# Editing a minibinder against a Streptomyces YbaB/EbfC protein

Target sequence: MVQLEQAREQAHRTQQALAEVSATATSRDRMVSATVDAQGAVTGLKFHSTRYRSMAAAELSAALLDTIRQAQDEATAQVSQLLQPVMPGGLDLGDALGGRGDLSEMLDAFTHGSLPGQRG

Starting binder: SPNFIRLQRLRSKMTKALIEIIIKSHLFSQIKEISGDDPSEEAREVLEELEEELKELKEELKELARKFDAAA

The target is a YbaB/EbfC family DNA-binding protein from Streptomyces, or possibly one domain of it. The 72-residue binder lays its first helix across a largely helical site, meeting hydrophobic target residues such as Leu4, Val79, Val86 and Leu97 alongside polar Gln39 and Gln72. Its second helix reaches target Leu103 and Leu107.

All structures and outcomes here come from computed predictions of the interface, not from measured affinities. Each variant is made from, and compared with, the working design, the best so far.

## K55I

What happens when a lysine on the binder's second helix becomes isoleucine?

Prediction: The modelled interface is essentially unchanged. Binder Lys55 only grazes target Ser104, and isoleucine finds no lasting partner, so little seems at stake. The edit is not kept.

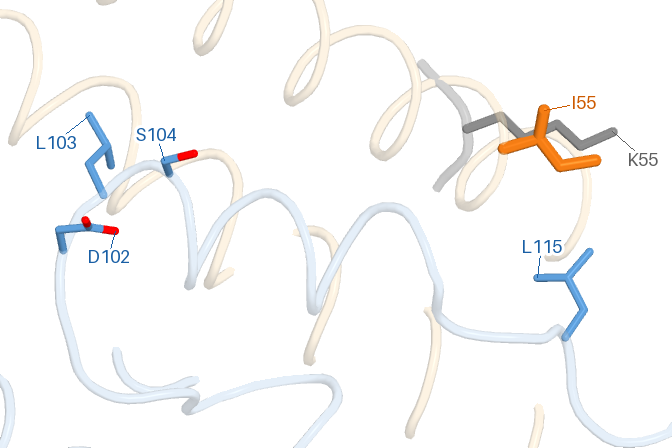
K55I near target Leu103 and Ser104, with the old side chain gray, the new one orange and target residues blue. Dashes in these pictures mark polar contacts in a single prediction; the discussion ignores those that don't recur across predictions.

## M14I+I21V+I22W+Q30F

How does the first helix fare with a reshaped hydrophobic face?

Prediction: This variant is predicted to bind more weakly and is dropped. Binder Ile22 rests against target Val86 and Met87, whereas tryptophan meets target Leu83, Met87, Leu91 and Leu93. The other new side chains also find partners, but the binder shifts position. Added bulk may disturb the fit, though no edit is isolated.

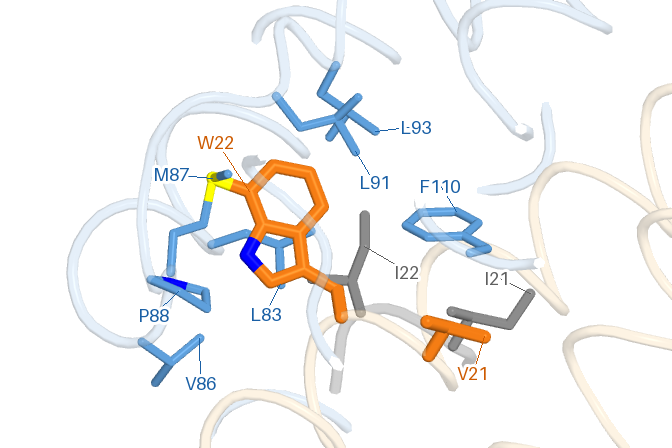
I22W and I21V among target Val86, Met87, Leu91 and Phe110.

## R11Y

What follows from exchanging binder Arg11 for an aromatic residue?

Prediction: The edit is expected to hurt, so arginine stays. Tyrosine keeps the contact with target Gln72 and adds target Leu97, which binder Leu18 stops touching. A rigid ring may suit this spot less than a flexible chain.

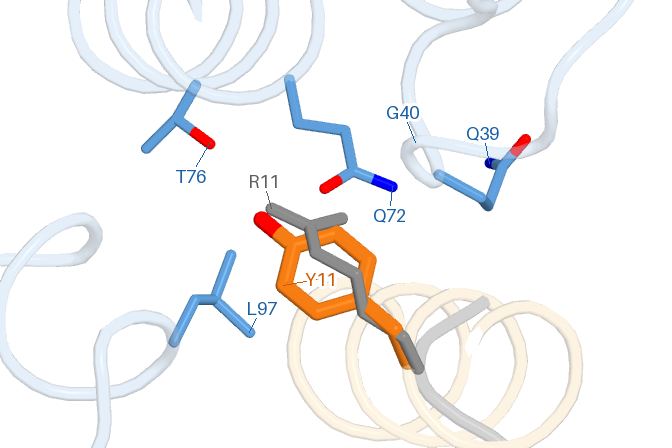
R11Y beside target Gln72, Thr76 and Leu97.

## I21K+I22R+S25N+L54P

What do two positive charges, an amide and a proline do together?

Prediction: The predicted loss is large, and the variant is discarded. No reliable bound arrangement emerges, so new contacts cannot be read. Plausibly, arginine brings charge against hydrophobic target Val86 and Met87, while proline disrupts the second helix where binder Leu54 meets target Leu103.

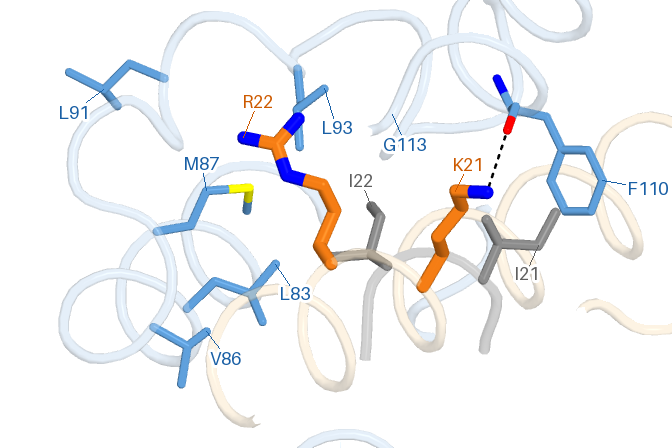
I22R and I21K with target Val86, Met87 and Phe110.

## I19Q+E51H

What if an interface isoleucine becomes glutamine, and a glutamate becomes histidine?

Prediction: The modelled interface improves, making this the working design. Binder Gln19 retains isoleucine's contact with target Val79, adds target Leu18, and hydrogen-bonds to target Gln39 and the Ala38 backbone. An amide seems suited to this border between hydrophobic surface and polar loop. Binder His51 trades glutamate's contact with target Leu107 for packing and a backbone hydrogen bond at target Phe110. Either edit could supply the gain.

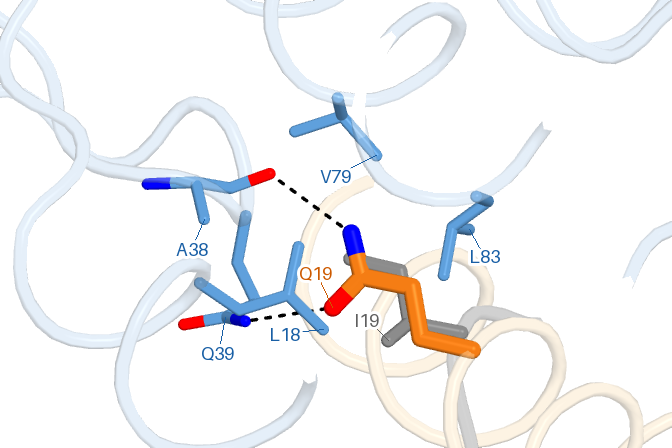
I19Q among target Leu18, Ala38, Gln39 and Val79.

## K24S+I34W

How does shrinking binder Lys24 while enlarging Ile34 turn out?

Prediction: The pair is strongly disfavored by the calculation and is not kept. Beforehand, Ile34 nestles against target Gln3 and Leu4, while Lys24 merely brushes target Gln15. Afterwards, the binder cannot be placed reliably. Tryptophan may be too large, although serine could also destabilize the helix.

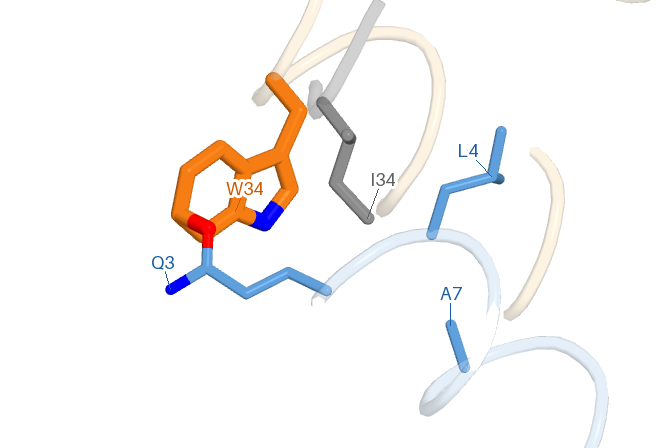
I34W with target Gln3, Leu4 and Ala7.

## F4Y+I31R+I34L+E48Y

What comes of editing both ends of the first helix, along with binder Glu48?

Prediction: The modelled interface deteriorates sharply, and the working design stands. The contacts do not explain why: the first-helix positions still meet target Leu65, Leu4 and Gln3, and position 48 still has no regular partner. Arginine's charge beside target Leu4 is one possible cost.

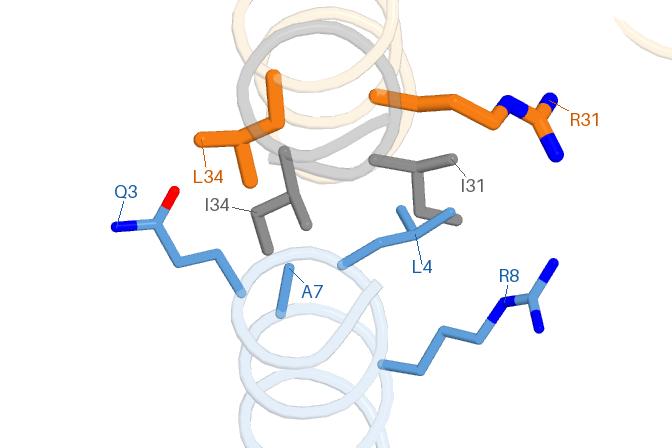
I34L and I31R near target Gln3, Leu4 and Arg8.

## R11Y+R44E

What about tyrosine at binder position 11, now paired with a charge reversal?

Prediction: This is a predicted loss, and both arginines stay. Binder Arg11 touches target Gln72 and hydrogen-bonds to target Thr76; tyrosine instead lies against target Gly40 and Leu97. Position 44 has no consistent target contact either way. The earlier result for R11Y alone makes tyrosine the likelier cause.

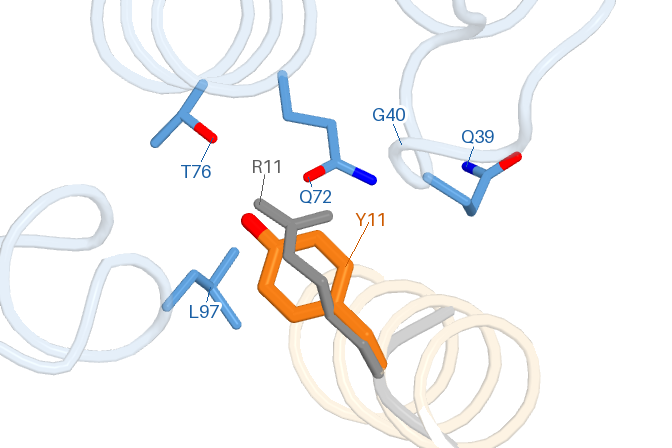
R11Y among target Gly40, Gln72, Thr76 and Leu97.

## R11Q+Q19N+L27V+Q30R

Where do three shorter side chains and a new arginine lead?

Prediction: Expected binding is about the same, and nothing is carried forward. Binder positions 11, 19 and 30 lose their hydrogen bonds, and Val27 only skims target Ala7 and Ala11. The binder shifts, however, and its Glu20 gains a hydrogen bond to target Gln15. Such new contacts may offset the losses.

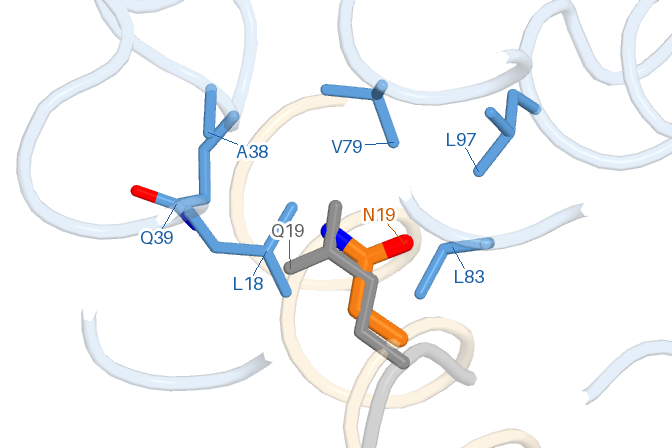
Q19N near target Leu18, Gln39 and Leu83.

## L27F

Does it matter whether binder position 27 holds leucine or phenylalanine?

Prediction: Phenylalanine is disfavored by the calculation, so leucine remains. Both touch target Ala7, Arg8 and Ala11, leaving the result unexplained by contacts alone. Perhaps the ring fits less comfortably against this closely approaching helix.

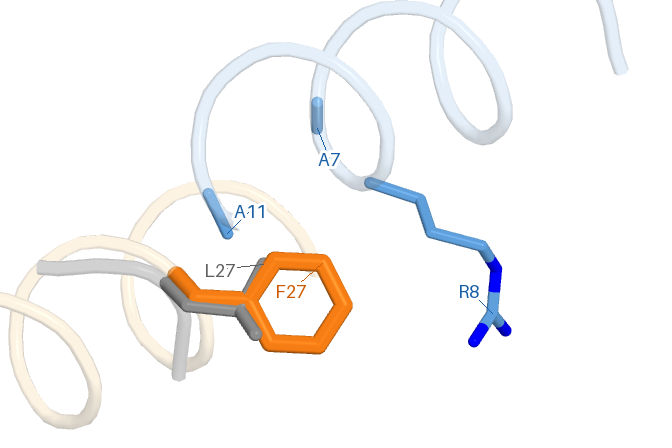
L27F against target Ala7, Arg8 and Ala11.

## T15I+V46M+H51L+K58S

How do three hydrophobic replacements and a serine affect the design?

Prediction: The variant is predicted to bind more tightly and becomes the working design. Binder Ile15 keeps threonine's contacts with target Gln39 and Leu97 and adds target Gly99, plausibly offering a better nonpolar surface. Binder Leu51 stays against target Phe110 without histidine's hydrogen bond. Binder Ser58 gives up lysine's contacts with target Ser104 and Leu107, and position 46 remains without a regular partner. The credit cannot be divided among these edits.

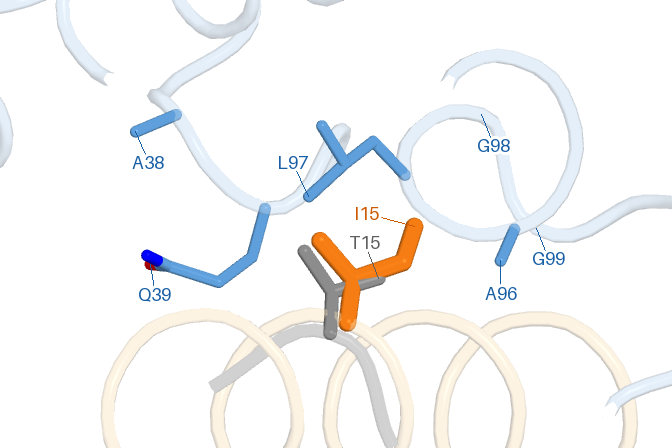
T15I beside target Gln39, Leu97 and Gly99.

## R11W+S25H

What happens with rings at binder positions 11 and 25?

Prediction: These edits are expected to hurt badly and are dropped. Tryptophan removes a positive charge near target Arg100, but loses arginine's contact with target Gly99 and scarcely reaches target Gln39 and Leu97. Binder Ile15 and Leu18 also lose contacts nearby. Binder His25, like serine, touches target Phe110. Aromatic bulk at position 11 is again a suspect, though histidine may contribute.

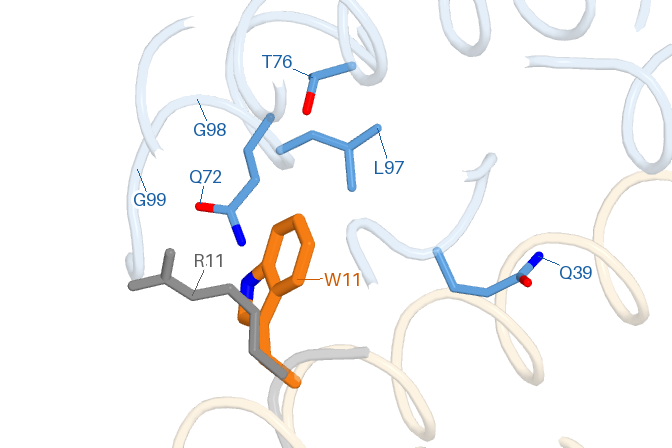
R11W near target Gln39, Leu97 and Gly99.

## I15F

What does a larger hydrophobic residue do at binder position 15?

Prediction: The calculation shows no clear preference, so isoleucine stays. Phenylalanine reaches additional target residues, including Thr76, Val79 and Leu93, while binder Leu18 loses target Ala96 and Leu97. The changes may cancel.

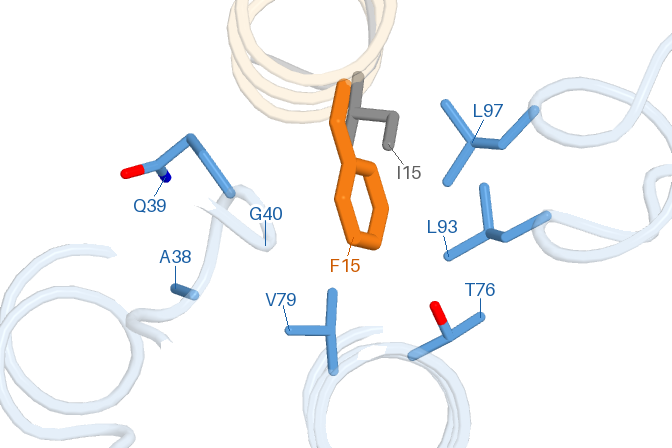
I15F among target Gln39, Val79, Leu93 and Leu97.

## F28H

How does the design respond when binder Phe28 becomes histidine?

Prediction: The edit brings a predicted gain and joins the working design. Neither side chain consistently touches the target, so the effect is presumably indirect. On the second helix, binder Ala43, Met46 and Leu61 now reach target Leu4, Arg8 and Leu107, respectively, while binder Leu51 loses target Phe110 and binder Leu54 loses target Leu107. The smaller, more polar ring may let that helix settle differently.

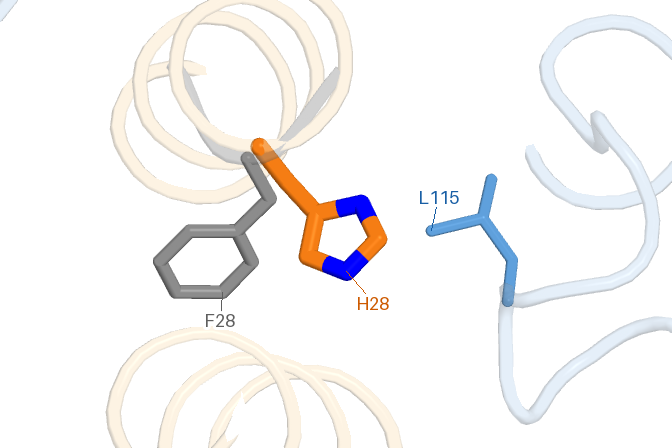
F28H shown with target Leu115.

## L18I

What is the effect of moving the side-chain branch of binder Leu18?

Prediction: Modelled binding holds level, and leucine is retained. Isoleucine keeps target Met106 and exchanges target Ala96 for Leu103, suggesting that this hydrophobic patch accepts either shape.

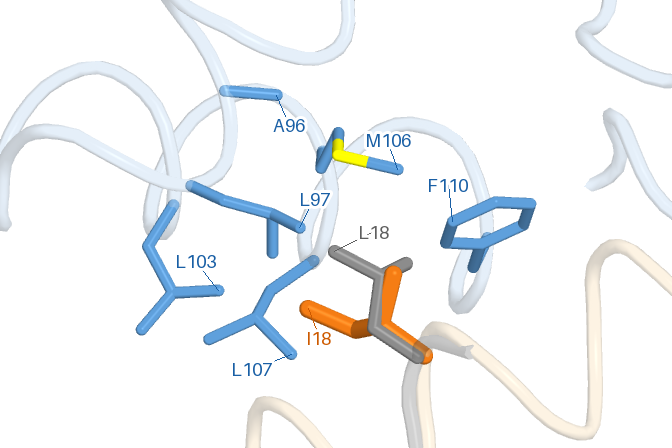
L18I near target Ala96, Leu103 and Met106.

## E20Q+Q30E

What if an acid and an amide trade places on the binder?

Prediction: There is neither a clear predicted gain nor a loss, and the swap is not adopted. Binder position 20 hydrogen-bonds to target Gln15 with or without its charge. Binder Glu30 keeps target Ala7 but loses glutamine's hydrogen bond to target Gln10, which appears dispensable in this combination.

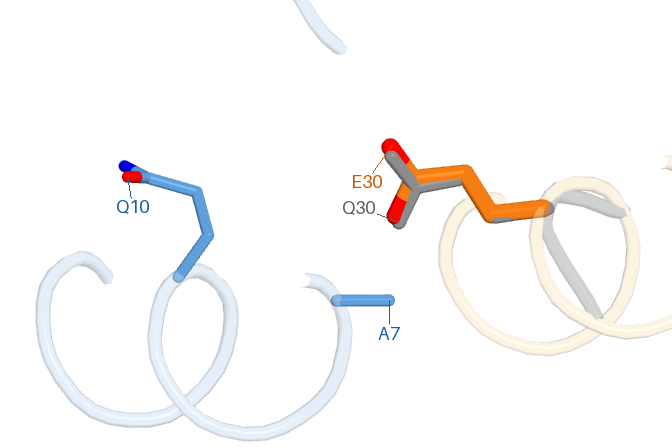
Q30E beside target Ala7 and Gln10.

## T15I+I19Q+F28H+V46M+E51L+K58S

The best design overall carries these net edits and is predicted to bind much more tightly than the starting binder.

Final sequence: SPNFIRLQRLRSKMIKALQEIIIKSHLHSQIKEISGDDPSEEAREMLEELLEELKELSEELKELARKFDAAA

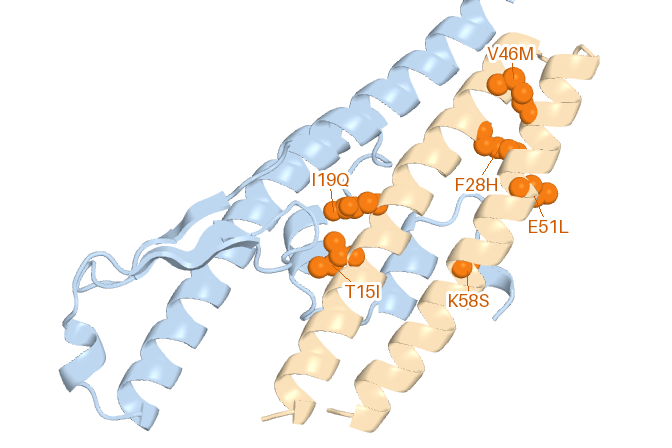
The final complex, with the target pale blue, the binder pale orange and side chains that differ from the start as orange spheres.

## What this target wants from a binder

The predictions favor a first helix lined with medium-sized aliphatic side chains. Binder Ile15, Leu18, Ile22, Ile23 and Leu27 meet target Gln39, Met106, Val86, Leu83 and Ala7, respectively, while binder Ile31 and Ile34 cover target Leu4. Position 15 also tolerates phenylalanine, and position 18 isoleucine.

Within that face, the favored design places polar Gln19 against the target's Ala38–Gln39 loop, although its contribution is never isolated. Histidine is favored over phenylalanine at binder position 28, apparently through the second helix's contacts.

The calculations argue against aromatic residues at binder positions 11 and 27. Less certainly, since these come from combined edits, they discourage tryptophan at 22 or 34, positive charge at 21, 22 or 31, and proline within the second helix. Touching more of the target does not by itself bring a predicted gain.